A methionine on one of the target's helices sat at the heart of this site, ringed in the starting model by hydrophobic side chains of the antibody's light chain. The target was a serine aminopeptidase S33 domain-containing protein from Bacillota, possibly just one domain of it, and the binder was an antibody Fv. Every structure and outcome here is a computed prediction, untested at the bench.

Target sequence: MRLMMLYGVNCTKDVWNHIVPYFKNFEIDYVEYPHEITSTAKKVDDITEWVYKNYNQHHYDAIIGHSLGGIIAMQLITKYKMKVDKLIYLDTNLKPANKFYRNLMTQKNMEKYGVSILQILNKERRFYTDELLESIQVDFDYTNLVNEIPQNIYAIYGDRGMPEYPNKIQDLNLSPQTLSNLNLVFIHNSCHMIMVENPKQLSEVIKKILEAK

Starting design: VH: EVQLQESGPSLVKPSQTLSLTCSVTGDSVSRNEWSWIRKFPGNKLEYMGYIERIGDTYYHPSLKSRISITRDTSKNQYYLQLNSVTTEDTATYYCASDDLNVWGAGTTVTVSS VL: DIVLTQSPATLSVTPGDSVSLSCRASQSIVLFLHWYQQKSHESPRLLIKYTLLLMSGIPSRFSGSGSGTDFTLSINSVETEDFGMYFCQQDSEWPETFGGGTKLEIK

Predicted structure:
């Protein structure tokens, strides 16, 4: 099986370090965006174009995109027609979501991982343009990409340590049509940084998705 | 871009209700979560409460018996009501996004007879 | 309620000096400490989130450090536009609370 991993804004491939041990039998491209690309990108497609030009020679059983990386994954399929069997995204907001989906990490995970993660985010933020950041953080809508994808889409979110929160679907701020195209999965005791906060459960869920139909 | 502006009376008598309006431009009031904060003479800040996208409210425990935060999606506004005011409610009142990243200019309210 | 205690209350400096502003929490707030600047006749401006994360558009001479109960905002080589009030704020526990502020003024 061959997988592609796309991290989110202000990250590096090191965000995947905690899941690597669970995928030793997989061939994985942990994509790393060059700073010369991210520092000049004004829209997500500018990064997606670079990824396509450098990774278009393989067939992928899945693309796994975190946050911004989820938008990139969808554009690789819709704009560049990459052959991909399954699309998985991790805590990607297709439209501005409610406060429930804006937490970086649970309080317990912030205590454990917060310094190291925040240092990465702080260092990397200088290599992104304000125009790009606005396109994924302020006033945006990428829901049309979902409608253009014939594959099964698996949308994985952290449950924020609140598995019984009644409005977690509603708080995604997505139309019923968009939701009907998504297979929603929730990972316990995690927020935005799912691959850091609960790498074991995330890896189990991904492997189940890869084994299905 | 999001902009917030407070409006309302600058003078309120003790025991009356203070009513303030926050006008939101650049975003829908239903698509974000919105706060009221006040700054007392002497520069003490108090987070008074906020309203969620779905309309639920959360209030500072010391104000819970007399505060109300509401919104009107058609006018793109949200509101503060503070009942039974005293001179100790004299402050500059700010509306803000719930993450406190976007603030209004503030409006000074004096409670005096 | 979590009490945040800022010190000093006033800090008088010359442009070019480097300064540190202290914020102490009455109980651990982990990294859920945020810093704001309020200049005269302006609304507060978010500088740093989660103790460490410098917000977009904020000059790199600002930095944050600490964890748990003791936090520091540092300004390396103060510029004339930096004078004003600085507040810390926590959102670890409801209700969210602010520190009493530190006034940074020209010597």
């Amino acid at each position: 099986m061959r997988l592609m991993m796309l991290y989110g804004v202000n990250c590096t491939k090191d965000v995947w370090n905690h899941i690597v041990p669970y995928f030793k039998n997989f061939e994985i491209d942990y994509v790393e965006y060059p700073h010369e690309i991210t520092s000049t990108a004004k829209k997500v497609d500018d990064i997606t174009e670079w990824v396509y030009k450098n990774y278009n020679q393989h067939h992928y059983d899945a693309i796994i995109g975190h946050s911004l990386g989820g938008i990139i994954a969808m554009q690789l399929i819709t704009k560049y027609k990459m052959k991909v069997d399954k699309l998985i995204y991790l805590d990607t907001n297709l439209k501005p979501a409610n406060k429930f989906y804006r937490n970086l990490m649970t309080q317990k995970n912030m205590e454990k991982y917060g310094v190291s993660i925040l240092q990465i985010l702080n260092k990397e933020r200088r290599f992104y343009t304000d125009e790009l950041l606005e396109s994924i953080q302020v006033d945006f809508d990428y829901t049309n990409l979902v409608n253009e994808i014939p594959q099964n889409i698996y949308a994985i979110y952290g449950d924020r340590g609140m598995p019984e929160y009644p409005n977690k679907i509603q708080d995604l701020n997505l139309s019923p049509q968009t939701l009907s195209n998504l297979n929603l999965v929730f990972i316990h005791n995690s927020c935005h940084m799912i691959m850091v906060e609960n790498p074991k459960q995330l890896s189990e869920v991904i492997k189940k998705i890869l084994e299905a139909k | 871009e999001v902009q917030l502006q407070e409006s309302g009376p600058s003078l309120v008598k003790p025991s009356q209700t203070l009513s303030l309006t926050c006008s939101v431009t650049g975003d829908s009031v239903s698509r974000n979560e919105w706060s009221w904060i006040r700054k007392f003479p002497g520069n003490k800040l108090e987070y008074m409460g906020y309203i969620e996208r779905i309309g639920d409210t959360y209030y500072h425990p010391s104000l819970k018996s007399r505060i109300s935060i509401t919104r009107d999606t058609s006018k793109n506004q949200y509101y503060l009501q503070l009942n039974s005011v005293t001179t100790e409610d004299t402050a500059t009142y700010y509306c803000a996004s719930d993450d406190l990243n976007v603030w209004g200019a503030g409006t000074t309210v004096t409670v005096s007879s | 309620d979590i009490v945040l205690t800022q010190s000093p209350a006033t800090l008088s400096v010359t442009p070019g000096d480097s300064v540190s502003l202290s914020c102490r929490a009455s109980q651990s707030i982990v990294l859920f400490l945020h810093w704001y600047q309020q200049k005269s006749h302006e609304s507060p401006r978010l500088l740093i989130k989660y103790t460490l994360l410098l917000m977009s558009g904020i000059p790199s001479r600002f930095s944050g450090s600490g964890s748990g109960t003791d936090f520091t905002l540092s300004i390396n080589s103060v510029e004339t536009e930096d004078f004003g009030m600085y507040f810390c704020q926590q959102d670890s526990e409801w209700p969210e609370t602010f520190g009493g502020g530190t006034k940074l003024e020209i010597k």

Numbering runs sequentially along each chain. H: and L: mark the binder's heavy and light chains, and unprefixed residues belong to the target. The light chain covered the helical surface around Met110 and Leu118, while the heavy chain faced Lys99 and Arg102. Each variant was built on, and compared with, the best design so far.

With L:L54Y, the binder was predicted to hold the target more firmly. In CDR-L2, L:Leu54 had hydrogen-bonded to Asn122 and Arg125 through its backbone. Tyrosine kept those bonds and also lay against Asn122, so the added surface probably explains the gain, despite H:Ile54 losing touch with Gln170. The replacement was carried forward.

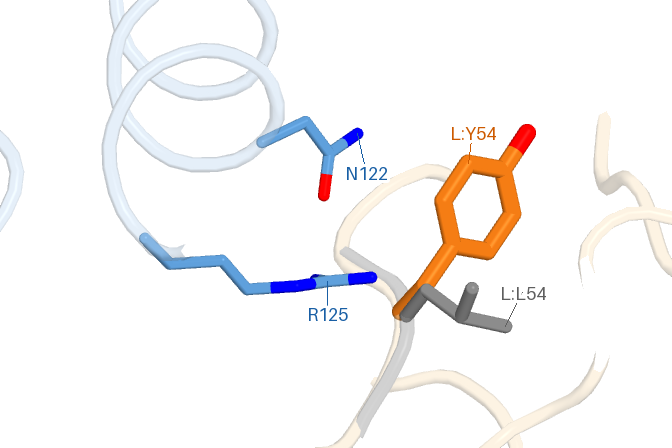
L:L54Y beside Asn122 and Arg125, with the old side chain gray, the new one orange and target residues blue. In every panel, a dashed line is a polar contact in that particular model; the description keeps to bonds found in a majority of the models.

Following H:S28Y, predicted binding was essentially unaltered. Neither side chain at this CDR-H1 position made steady contact with the target. Elsewhere, H:Ile54 regained Gln170 and H:Asp98 lost a salt bridge to Lys99. Serine stayed.

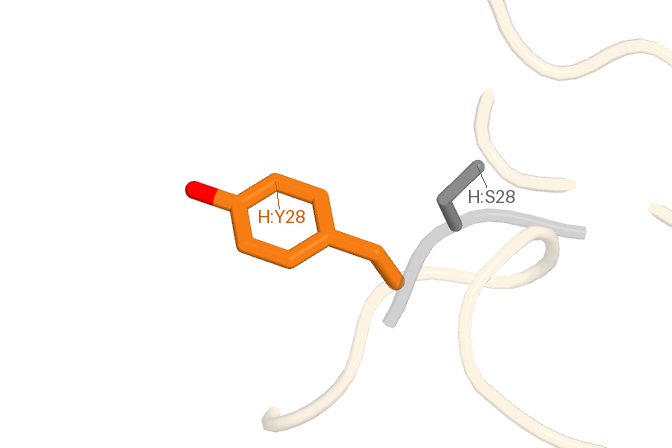
H:S28Y, with no target residue near enough to draw.

The thing to know about L:E96D is that it left the modelled interaction about as strong as before. L:Glu96 in CDR-L3 had formed a salt bridge with Lys99, which the shorter aspartate did not maintain. That ion pair apparently contributed little, as is common near solvent. Glutamate was retained.

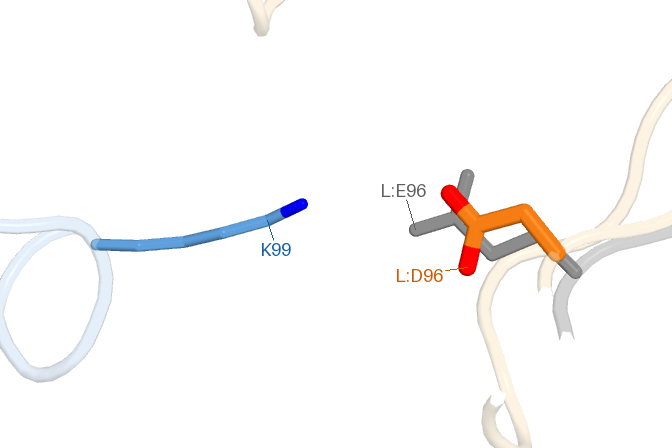
L:E96D near Lys99.

For L:S92M, predicted binding moved neither clearly up nor down. L:Ser92, also in CDR-L3, had hydrogen-bonded to Gln107, whereas methionine simply rested against it. Packing seemed to compensate for the lost polar contact, and the replacement was not adopted.

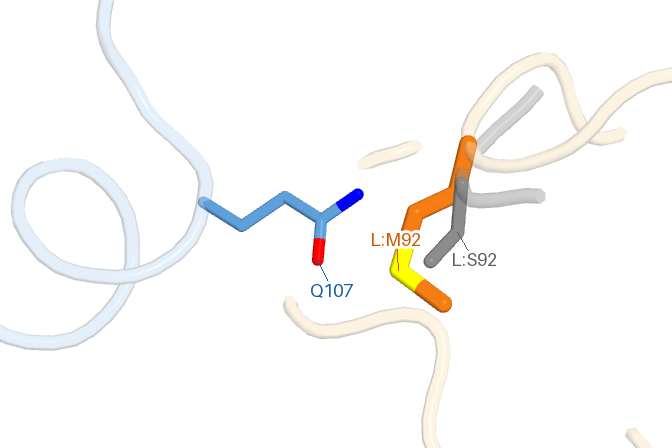
L:S92M beside Gln107.

With L:F32G, the binder was expected to hold the target far less firmly. The L:Phe32 ring in CDR-L1 had covered Gln107 and Met110, and without it the complex could not be placed with confidence. Glycine presumably left a hollow and loosened the loop. Phenylalanine stayed.

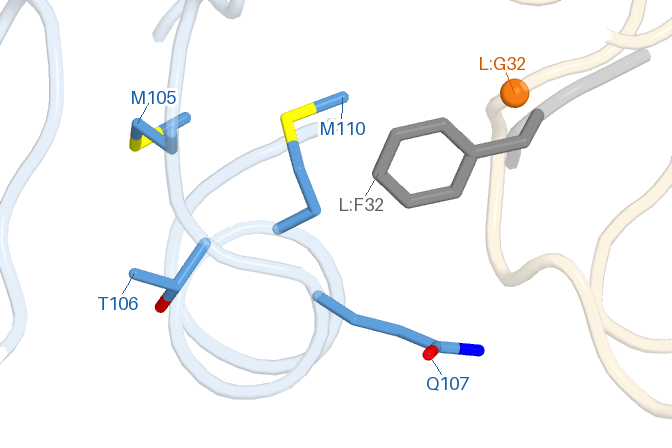
L:F32G with Met105, Thr106, Gln107 and Met110.

Following L:F32W+L:Y50G+L:L52F, predicted binding was greatly reduced. L:Phe32 had touched Gln107 and Met110; L:Tyr50 had spanned Leu104, Met110 and Leu118; and L:Leu52 had met Val115 and Leu118. Enlarging two side chains and deleting the third plausibly spoiled this hydrophobic fit, but no reliable pose emerged and no single replacement could be blamed. All were discarded.

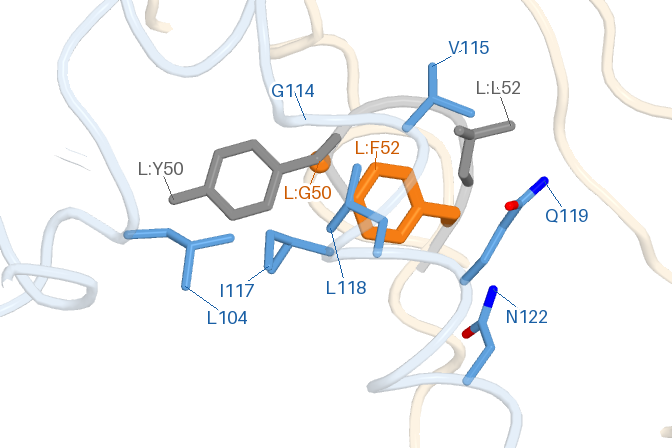
L:Y50G+L:L52F, overlaid on the earlier pose, near Leu104, Val115, Leu118 and Asn122.

The thing to know about H:G26Y+H:V29S+H:E52K is that it strengthened the predicted interaction. The two CDR-H1 positions had no steady target contact before or after. In CDR-H2, H:Glu52 had sat near the like-charged Asp171, whereas lysine formed a salt bridge with it and hydrogen-bonded to Tyr165. Turning repulsion into attraction is the likeliest explanation, although it was not isolated, and neighbors shifted too: H:Asn32 gained Pro96 and Asn98 while H:Arg53 released Ala97 and Asn98. All three replacements were carried forward.

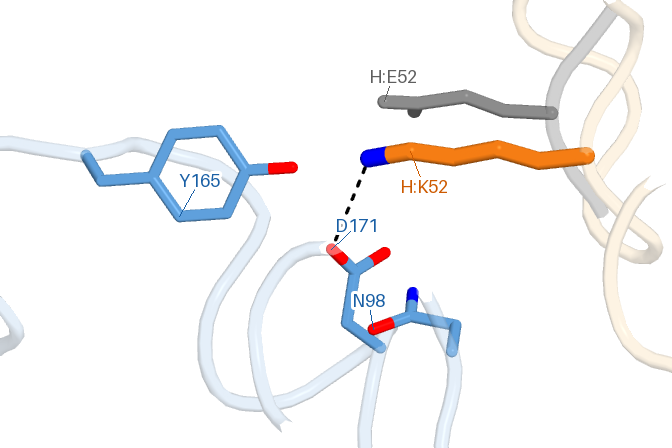
H:E52K with Asn98, Tyr165 and Asp171.

For H:N32I+H:Y50L+L:L52Y, the predicted direction of binding was steeply downward. H:Asn32 had hydrogen-bonded to the Pro96 backbone, H:Tyr50 had leaned on Lys99, and L:Leu52 had touched Leu118. Isoleucine's side chain cannot hydrogen-bond, and the other replacements reshaped packing on both chains. With no dependable pose, the cause stayed unresolved, and the variant was dropped.

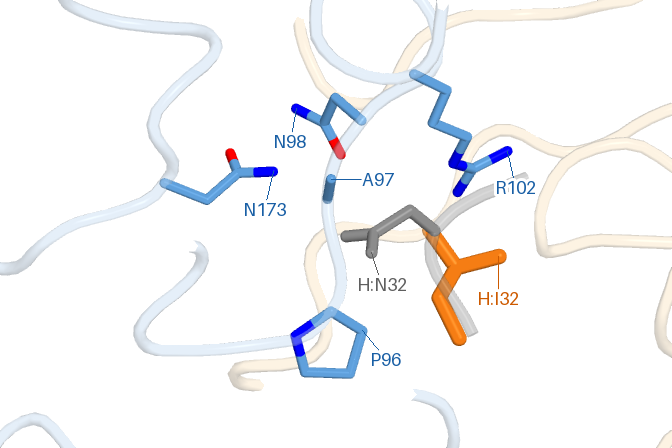
H:N32I with Pro96, Ala97, Asn98, Arg102 and Asn173.

With H:S29K, the modelled binder held the target more firmly. Neither serine nor lysine touched the target steadily, so direct contacts did not explain this. Elsewhere, H:Glu33 gained contact with Asn98 and the Lys99 backbone, and H:Asp98 settled against Arg102, while H:Asp99 lost a salt bridge to Lys99. An indirect adjustment of the loops is possible. This became the best design so far.

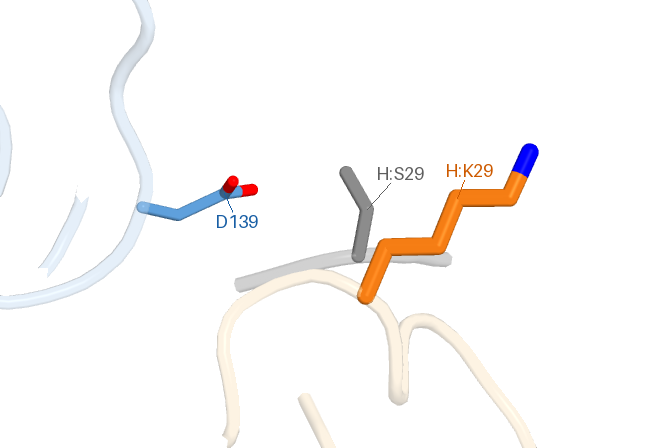
H:S29K near Asp139.

Following H:D99Y, computed binding was reduced. H:Asp99 in CDR-H3 had nestled against Arg102 in a salt bridge; tyrosine only grazed that arginine, and H:Asp98 lost contact with it too. A neutral ring was apparently a poor substitute for a carboxylate facing a positive charge. Aspartate stayed.

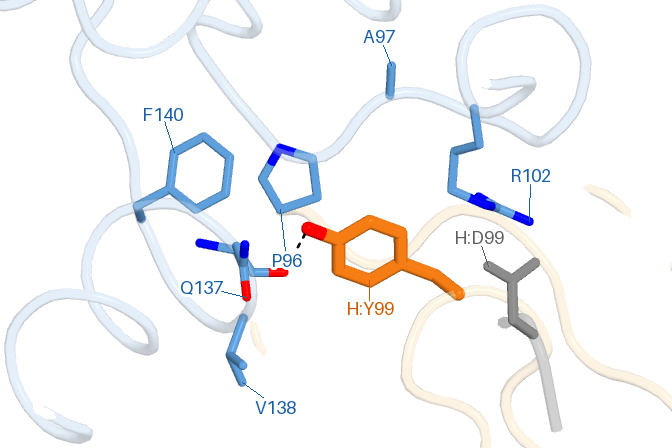
H:D99Y, with the old binder overlaid on the new pose, near Pro96, Ala97, Arg102 and Val138.

The thing to know about L:L31Y is that it weakened the predicted interaction. L:Leu31 in CDR-L1 had fitted against Met110, Gly114 and Val115. Tyrosine reached Leu118 but left Gly114, and H:Asp98 again lost Arg102. A glycine leaves a shallow dip in a helix surface, which leucine probably filled better than a flat ring. Leucine was retained.

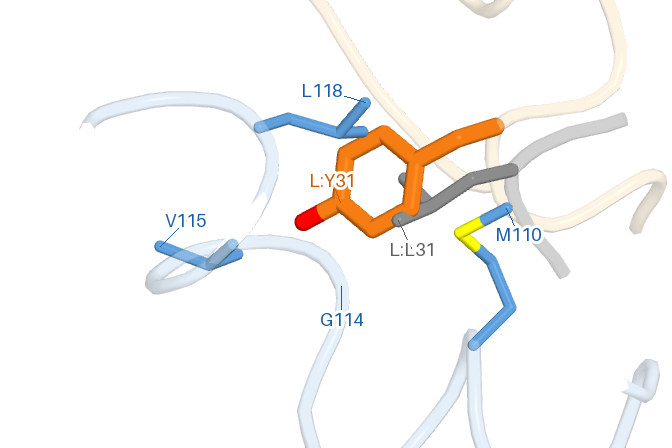
L:L31Y with Met110, Gly114, Val115 and Leu118.

For H:D27L+L:F32Y+L:L52Y, predicted binding went sharply down. H:Leu27 removed a like-charge encounter with Asp139, L:Tyr32 kept the ring's packing and added hydrogen bonds to the Met105 and Gln107 backbone, and L:Tyr52 preserved leucine's contacts. H:Ser30 lost Asp139 and H:Ile54 lost Asn167, but the contacts hardly accounted for so large a fall. The variant was set aside.

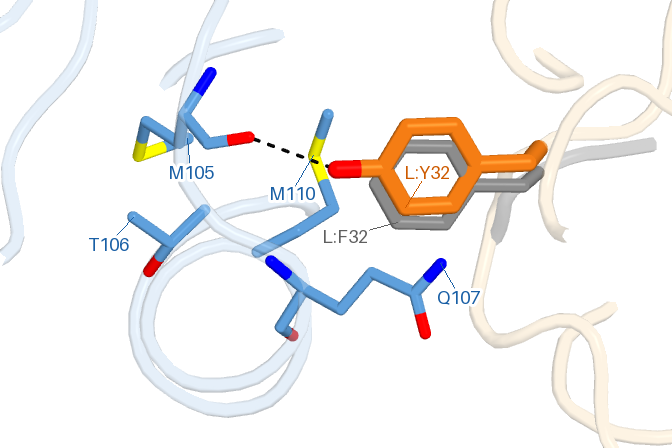
L:F32Y with Met105, Thr106, Gln107 and Met110.

With L:L53P, the binder was predicted to grip the target much less firmly. L:Leu53 had lain against Leu118 and Leu121, and the variant gave no trustworthy pose. Proline probably both sacrificed that packing and distorted CDR-L2, whose backbone bonded to Asn122 on either side. Leucine stayed.

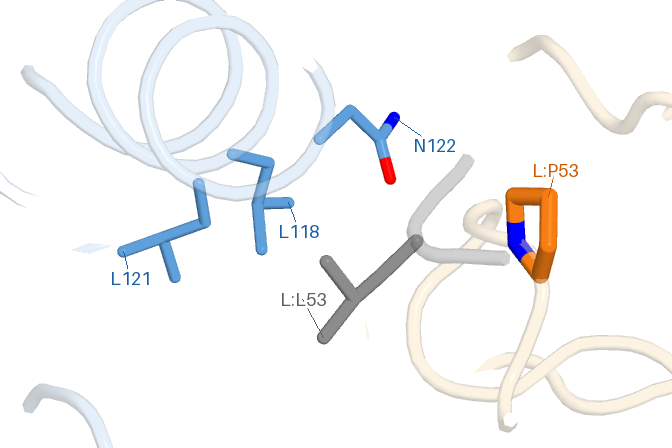
L:L53P, overlaid on the earlier pose, with Leu118, Leu121 and Asn122.

Following H:S30T+L:F32G+L:L52F, expected binding was much reduced. H:Thr30 traded serine's contact with Asp139 for a faint brush with Pro96 and Asn173. L:Phe52 kept Leu118 and added Gln119, but L:Gly32 lost Gln107 and Met110, and the H:Asp99 salt bridge to Arg102 disappeared. Since L:F32G had been very damaging alone, it may have sufficed here. None was kept.

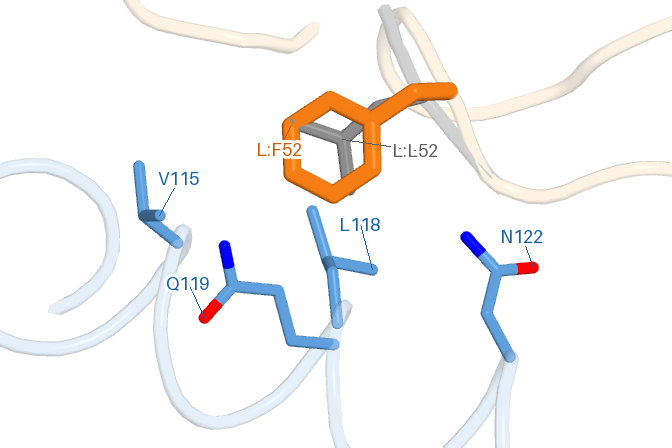
L:L52F with Val115, Leu118, Gln119 and Asn122.

The thing to know about H:S30W+H:D98E+L:Y54H is that it greatly weakened the modelled interaction. H:Trp30 moved from Asp139 to Pro96 and Asp141, and H:Glu98 formed salt bridges with Lys99 and Arg102. However, L:His54 lacked tyrosine's packing against Asn122, and H:Asn32 lost its hold on Pro96, Ala97 and Asn98. These losses may have outweighed the new ion pairs, though the replacements could not be separated. The variant was dropped.

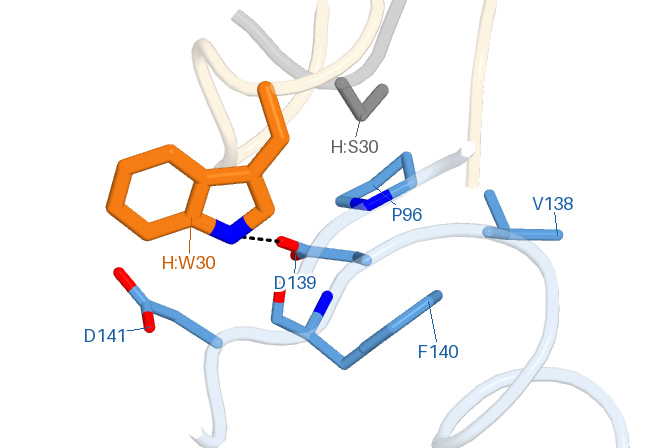
H:S30W with Pro96, Val138, Asp139 and Asp141.

For L:L52W+L:L53P+L:Y54R, predicted binding fell steeply. The original CDR-L2 stretch had engaged Leu118, Leu121 and Asn122, and its altered form could not be positioned reliably. The proline, already costly alone, could explain this, leaving the effects of tryptophan and arginine unknown. The variant was discarded.

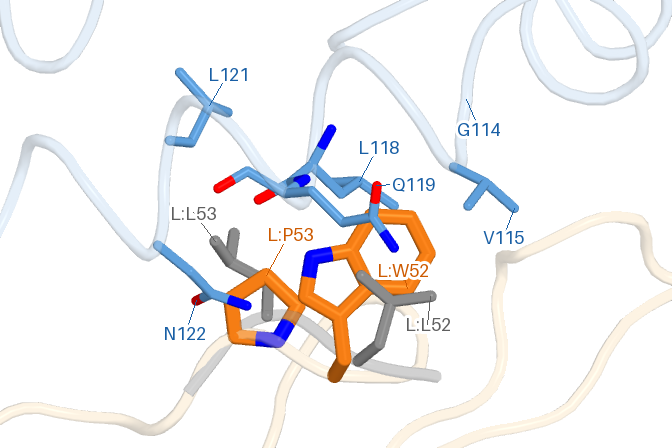
L:L52W+L:L53P, overlaid on the earlier pose, near Val115, Leu118, Leu121 and Asn122.

The best design overall carried L:L54Y+H:G26Y+H:V29K+H:E52K relative to the start. It was predicted to bind far better than the starting design, with a confidently modelled interface.

Final design: VH: EVQLQESGPSLVKPSQTLSLTCSVTYDSKSRNEWSWIRKFPGNKLEYMGYIKRIGDTYYHPSLKSRISITRDTSKNQYYLQLNSVTTEDTATYYCASDDLNVWGAGTTVTVSS VL: DIVLTQSPATLSVTPGDSVSLSCRASQSIVLFLHWYQQKSHESPRLLIKYTLLYMSGIPSRFSGSGSGTDFTLSINSVETEDFGMYFCQQDSEWPETFGGGTKLEIK

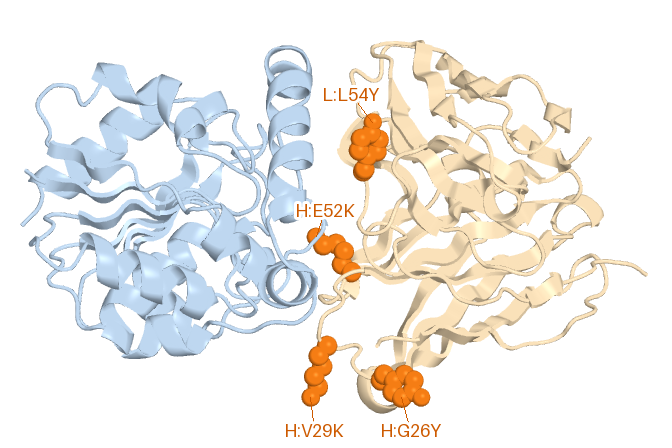
The whole final complex, with the target pale blue, the binder pale orange and the changed side chains as orange spheres.

On the light chain, the predictions favored a close hydrophobic fit along the surface from Met110 to Leu121: a ring at L:32, leucines at L:31 and L:53, and a tyrosine at L:54 against Asn122. L:Tyr50 and L:Leu52 also lined that surface, but were replaced only in combinations, all predicted to bind far worse. On the heavy chain, they favored complementary charge, with an aspartate at H:99 facing Arg102 and probably a lysine at H:52 facing Asp171. Lysine at H:29 helped without steady contact, and the hydrogen bonds from H:Asn32 to the target backbone seemed worth preserving. H:28, L:92 and L:96 tolerated the replacements tried. The predictions argued against glycine at L:32, proline at L:53, tyrosine at L:31 or H:99, and treating extra contacts as a sure sign of a better fit.